Biochemist: The site on this HTH arsR-type domain-containing protein mixes greasy helical surfaces with charged side chains and exposed backbone. How does a minibinder cover the grease while satisfying the polar groups?

The target: MAVTALLYKELILATSTSPMSTSTHSANHDTSSDSADFSSIDLAKQMQQASMQASQLLKSLSHPDRLLLLCQLTQGEYCVGELEGLVGVGQPSLSQQLGILRKDELVATRREGKQIYYRIASDDALAVLDLLYQRFCAKTE

The starting binder: SHRRVRREYNRRISKMSKEQKKQVVEETLTMTKADWDELYEFAISHGNEEAAEFVKHEQKLVSLLRYLLKQRQ

In silico complex, binder last:
């Protein structure tokens, strides 16, 4: 409690000093015109693609271990060994589930020395996690 | 947006040992609503709306994580 509270308070203090900047660094708008043809066939194809993307996202999130791993990764970047200790998903399932999340682009990796670190990489996944909070956790608060 | 605060948080976590990361996560999972409210008011009192937003978002994510960990028991 005290260590974590101090971490958050130090973070708040460190990010509270931001220089006020009124310099306009506005990029002049480059008129990339949104001139897509609005045909009923094109709209139907766009909706089918969105449906497939949504289905793929939900499929990725439907496994309890993948959902837990993704939620843990909102708390920071972790390597496989750290994740194993935090969430209790054992090998080889842990590496298999992380591989699926990476293939589906819900997480990204970076190499640091001999370790590979995972981080959450999908705003859509974050939005679903927020919805799950609303449906399963908010009423108990 | 709270992305700037999240990025600094991640940077600070990344400097910790495996054991320190575990301790921080375990302590965070025990935080009460009053603990989160205190952090929120602390951010507001320093005029840091980005950090206040971060605290609210973090509270939600930690609550979901706690719920999911319980389902595995």
């Amino acid at each position: 409690m005290a260590v974590t509270a101090l971490l958050y308070k130090e973070l708040i203090l460190a990010t509270s000093t931001s220089p006020m900047s009124t310099s306009t660094h506005s990029a002049n708008h480059d008129t990339s015109s949104d001139s897509a043809d609005f045909s009923s066939i094109d709209l139907a194809k766009q909706m089918q693609q969105a449906s497939m993307q949504a289905s793929q996202l939900l499929k990725s999130l439907s496994h309890p271990d993948r959902l837990l791993l993704l939620c843990q990764l909102t708390q920071g970047e972790y390597c496989v060994g750290e994740l194993e200790g935090l969430v209790g998903v054992g090998q080889p399932s842990l590496s298999q589930q992380l591989g699926i999340l990476r293939k589906d682009e819900l997480v990204a990796t970076r190499r640091e020395g001999k370790q590979i670190y995972y981080r959450i990489a999908s705003d859509d996944a974050l939005a679903v996690l927020d919805l799950l909070y609303q449906r399963f956790c908010a009423k108990t608060e | 947006s709270h992305r700037r605060v999240r990025r600094e948080y991640n940077r600070r976590i990344s400097k910790m040992s495996k054991e320190q990361k575990k301790q921080v996560v375990e302590e965070t999972l025990t935080m009460t609503k009053a603990d989160w409210d205190e952090l929120y008011e602390f951010a507001i009192s320093h005029g840091n709306e980005e950090a206040a937003e971060f605290v609210k978002h973090e509270q939600k994510l930690v609550s979901l994580l706690r719920y999911l960990l319980k389902q595995r028991q």

Structural biologist: It offers four helices bearing both kinds of side chain. All structures and binding effects here are computed and would need experiments to confirm them. Each variant is made from, and compared with, the incumbent, the best design so far.

Biochemist: Are E27R, K60R and Y67E worth making in the binder?

Structural biologist: Probably not; binding is predicted to fall. In helix 2, E27 hydrogen-bonds to target M1 and T4, whereas arginine only grazes that region. R60 keeps the salt bridge to target D130, but E67 loses tyrosine's packing on target F136. Either loss could matter.

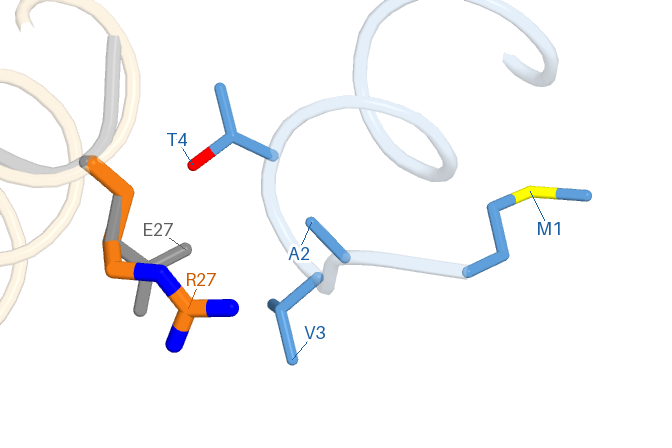
E27R beside target M1 to T4, with the old side chain gray, the new one orange and target residues blue. Throughout, dashed lines are the polar contacts of just the one model drawn; a bond that most other predictions lack is treated as absent in the text.

Biochemist: Is E58N, L65M and Y67K a gain, a loss or neutral?

Structural biologist: A predicted loss. In helix 4, N58 keeps hydrogen bonds to target Y8 and Q75 but stops packing on Y8. M65 additionally reaches target Q75, and K67 still meets target F136 and C137. Lysine may cover that hydrophobic pair less well than a ring.

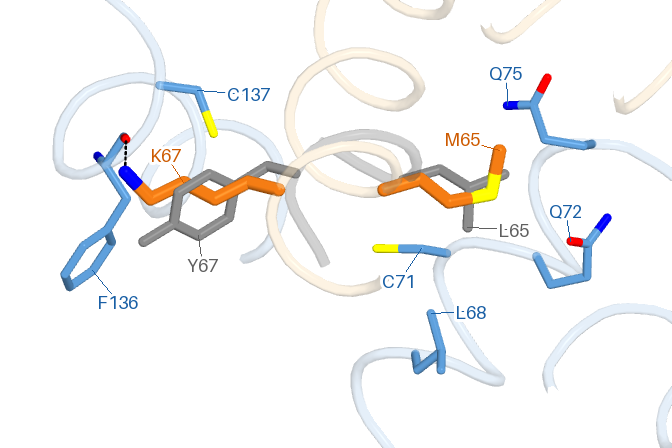
L65M and Y67K with target C71, Q72, Q75, F136 and C137.

Biochemist: What are L39K, N48Q and L61K likely to do to binding?

Structural biologist: Likely diminish it. The longer Q48 loses the loop's hydrogen bonds to target I12, T15 and S16. K39 keeps target Y8 but leaves K9, and K61 still lies against target T74. Putting charges where leucines packed may also cost something.

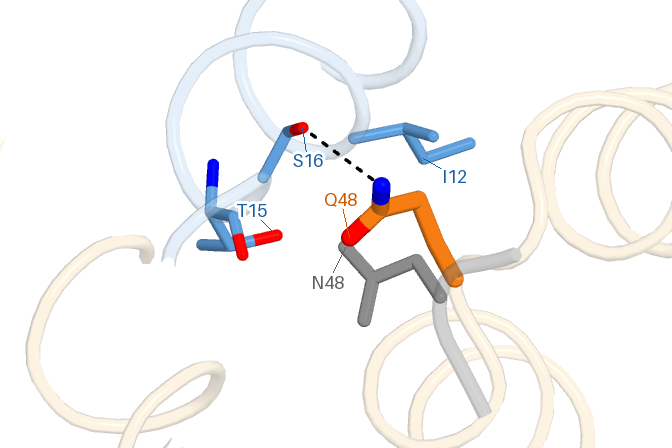
N48Q near target I12, T15 and S16.

Biochemist: Stronger or weaker with E27Y, L64F and L65H?

Structural biologist: Much weaker, by prediction. Y27 gives up the hydrogen bonds to the target's N-terminus. F64 adds target Y133 to leucine's contacts with C71, L129, L132 and C137, while H65 hydrogen-bonds to target Q75. Those additions don't compensate; perhaps the ring crowds a leucine-sized pocket.

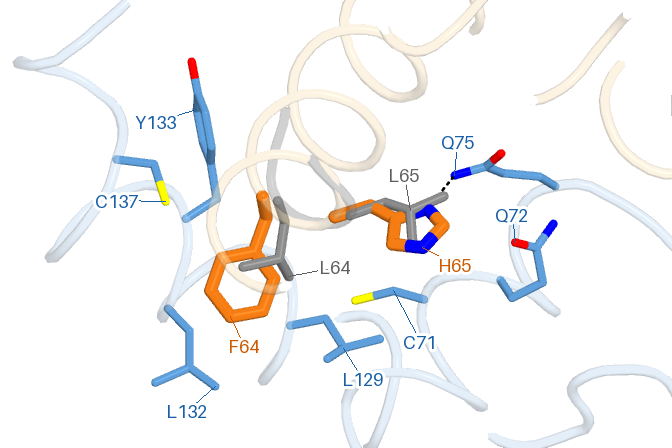
L64F and L65H among target C71, Q72, Q75, L129, L132, Y133 and C137.

Biochemist: Would L39M, F42Y and A51V pay off?

Structural biologist: Probably not; a drop in binding is predicted. In helix 3, M39 loses target K9 and Y42 loses target L13. V51 reaches target L11 as well as I12, but binder R4 and V5 let go of target T15. The added bulk may shift the fit along this target helix.

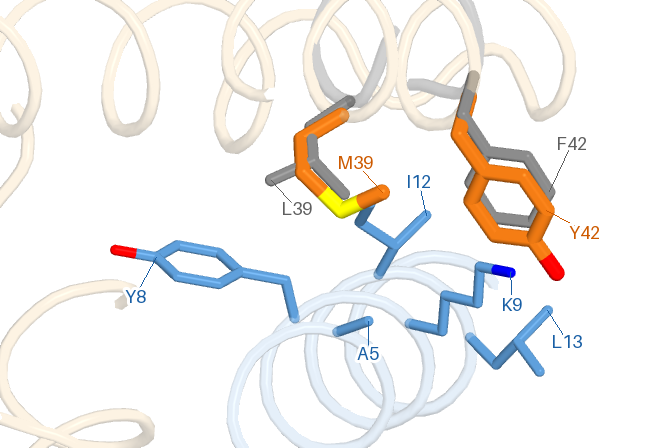
L39M and F42Y with target A5, Y8, K9, I12 and L13.

Biochemist: How would you label K21W with L39W?

Structural biologist: A large predicted loss. W21 packs on target Q75, G76 and Y78 but sacrifices lysine's salt bridge to target E82. W39 adds target A5, while binder E38 loses its salt bridge to target K9. The new surface apparently cannot repay the lost charge pairs.

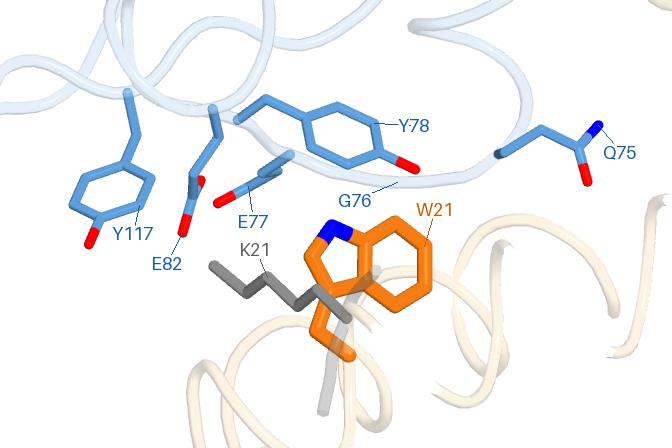
K21W near target Q75 to Y78, E82 and Y117.

Biochemist: What should I expect from R4I and A43I?

Structural biologist: Binding is likely to fall sharply. In helix 1, R4 hydrogen-bonds to the backbone of target T15, while isoleucine finds no lasting partner. I43 touches target I12 just as alanine does, so its branching may only crowd the neighboring residues.

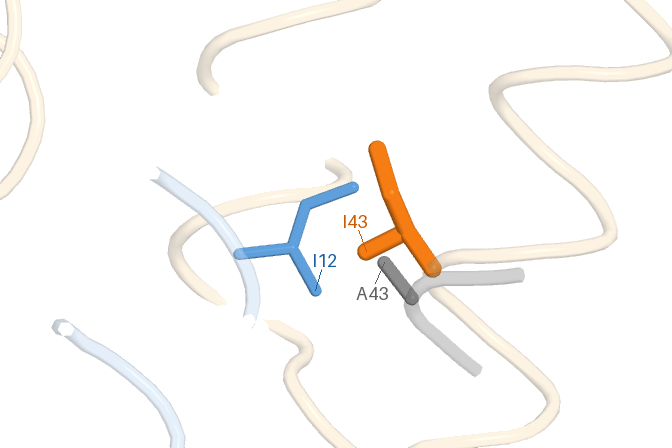
A43I beside target I12.

Biochemist: K18P with Y67E: stronger or weaker?

Structural biologist: Weaker, in the model. P18 touches target E82 as lysine does, but E67 again abandons target F136, keeping only C137. A carboxylate seems a poor cover for that hydrophobic patch.

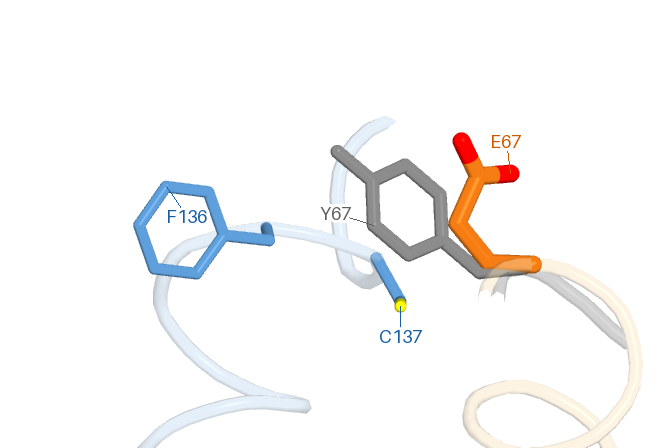
Y67E beside target F136 and C137.

Biochemist: Is it worth trying M31I, L61H and V62D?

Structural biologist: Probably not; weaker binding is expected. I31 keeps target Y8, H61 adds a hydrogen bond to its packing on target T74, and D62, like valine, scarcely reaches target Q75. These contacts don't explain the decline, though a few others slip elsewhere.

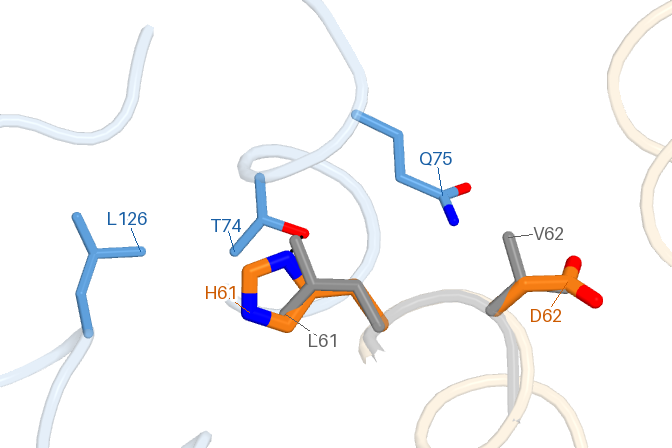
L61H and V62D near target T74, Q75 and L126.

Biochemist: Gain, loss or neutral for Y9Q, K22R and L39I?

Structural biologist: Neutral, as predicted, so the starting design stays the incumbent. Q9 keeps target L11 but drops L7 and Y8. R22 trades packing on target L86 for a hydrogen bond to the G85 backbone, and I39 trades target K9 for A5. New contacts from binder N10 and I13 may balance the losses.

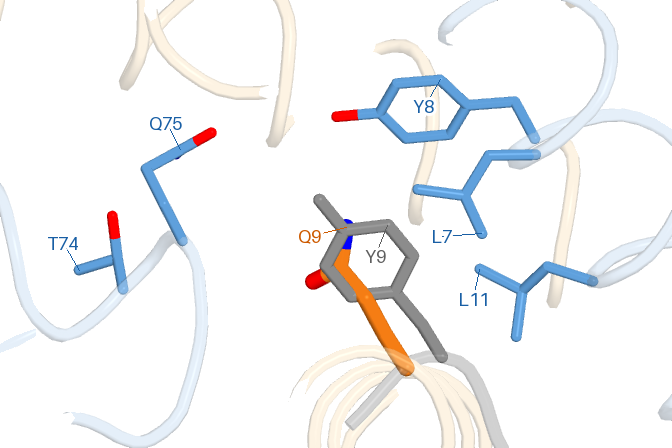
Y9Q with target L7, Y8, L11, T74 and Q75.

Biochemist: What are V25Q and N48A likely to do?

Structural biologist: Likely enhance binding, and both carry forward. In helix 2, Q25 retains valine's packing on target L86 and adds a hydrogen bond to target Q72. A48 still touches target S16 but forfeits asparagine's hydrogen bonds. Glutamine is the more plausible contributor, though neither mutation appears alone.

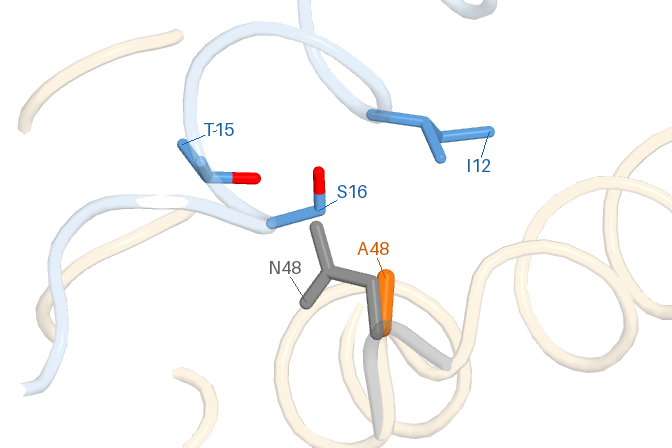
N48A near target I12, T15 and S16.

Biochemist: Which word fits K18P, L39H and E58Q, stronger or weaker?

Structural biologist: Stronger, by prediction, making this the incumbent. P18 has little contact with target E82. H39 exchanges target K9 for A5 while keeping Y8, and uncharged Q58 preserves the hydrogen bonds to target Y8 and Q75. Binder R12 now pairs with target E10. The source of the gain is unclear, but proline's presence here strengthens the suspicion against Y67E earlier.

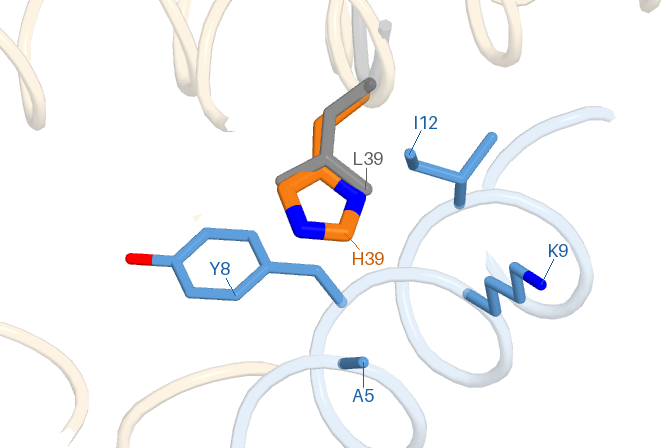
L39H with target A5, Y8, K9 and I12.

Biochemist: Are R12V, K21F and L64Q worthwhile?

Structural biologist: Probably not; binding is predicted to fall steeply. V12 and F21 keep some packing but lose the salt bridges to target E10 and E82, respectively. Q64 puts an amide into the hydrophobic pocket and loses target L132. Each is a plausible cost.

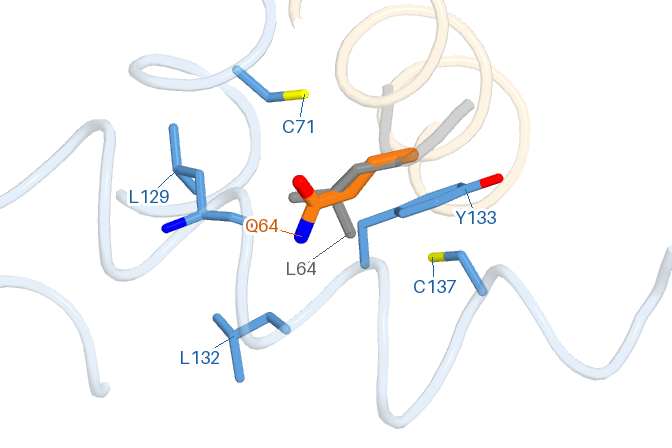
L64Q among target C71, L129, L132, Y133 and C137.

Biochemist: Your label for R12Y, I13H and K60L?

Structural biologist: Neutral in the model, so the incumbent stays. Y12 packs on target E10 and A14, and L60 on target Y133, each giving up a salt bridge. H13 keeps target G76 and Y78 and adds a hydrogen bond to the Q75 backbone. Either those bridges are dispensable or the new contacts offset them.

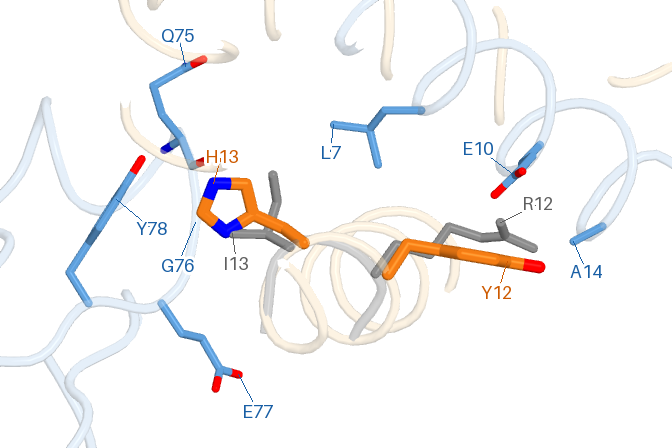
R12Y and I13H near target L7, E10, A14 and Q75 to Y78.

Biochemist: And the likely effect of Y9F, A48N and H57M?

Structural biologist: Likely better binding, and all are kept. F9 loses the hydrogen bond to target Q75's backbone but packs on Y8 alongside L7, L11 and Q75. Restored N48 hydrogen-bonds to target I12, T15 and S16 again, and M57 extends from target L126 to D130. This fits the idea that the earlier gain came despite N48A, without proving it.

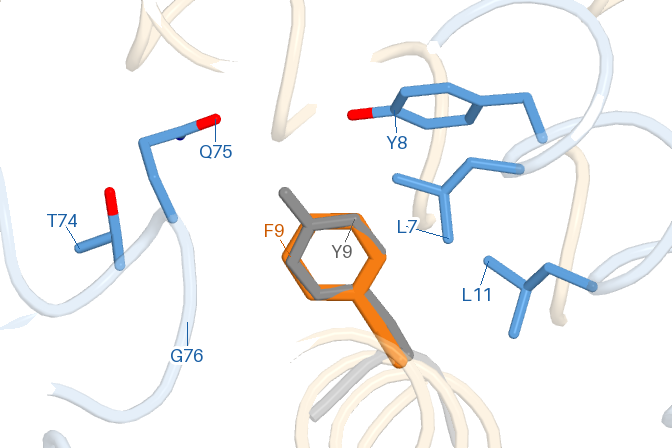
Y9F with target L7, Y8, L11 and T74 to G76.

Biochemist: Stronger or weaker for N10I and Q58N?

Structural biologist: Neither; predicted binding is about equal, and these are not kept. I10 touches target G76 and E77 just as asparagine does. The shorter N58 keeps hydrogen bonds to target Y8 and Q75 but misses the T74 backbone, apparently at little cost.

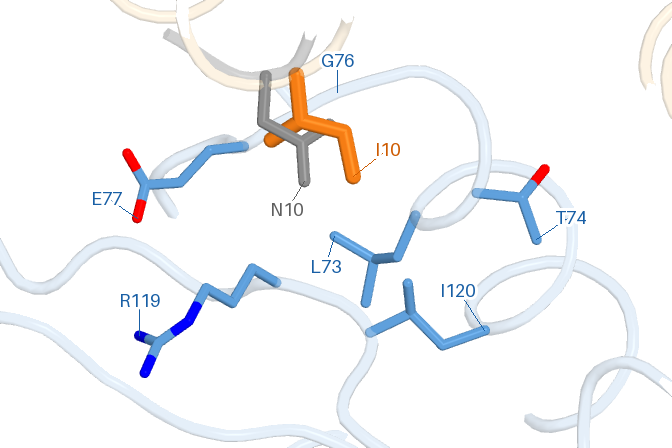
N10I near target L73, T74, G76, E77, R119 and I120.

Biochemist: Which design comes out best overall?

Structural biologist: The incumbent carrying Y9F, K18P, V25Q, L39H, H57M and E58Q, with N48 restored. It is predicted to bind far better than the start, through a confidently modelled interface.

Its sequence: SHRRVRREFNRRISKMSPEQKKQVQEETLTMTKADWDEHYEFAISHGNEEAAEFVKMQQKLVSLLRYLLKQRQ

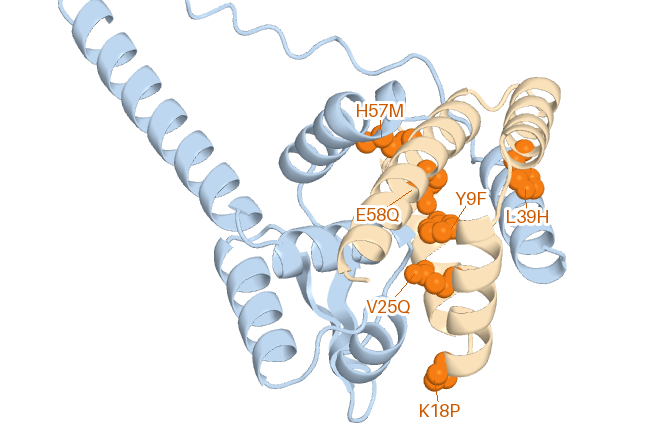
The whole final complex, with the target pale blue, the binder pale orange and side chains that differ from the start as orange spheres.

Biochemist: So what does this target want from a binder?

Structural biologist: The predictions favor two hydrophobic faces edged with polar partners, though grouped mutations make each assignment an inference. Binder F9, W36, F42, A43 and F54 cover the target helix bearing L7, Y8, L11, I12 and L13. On the other face, binder L64, L65 and L68 gather around target C71, and Y67 covers target F136 and C137.

Around these, the models favor binder K21 paired with target E82, E27 accepting hydrogen bonds at the target's N-terminus, R4 and N48 bonding near target T15, Q25 reaching target Q72, and an amide at 58 linking target Y8 and Q75. Binder positions 10, 12 and 60 look more forgiving.

They argue against charge at binder 67, an aromatic or amide at 64, aromatics at 21, replacing E27, and extra bulk at 43 or tryptophan at 39. Added contacts seem to help only when the side chain's size and polarity suit the spot.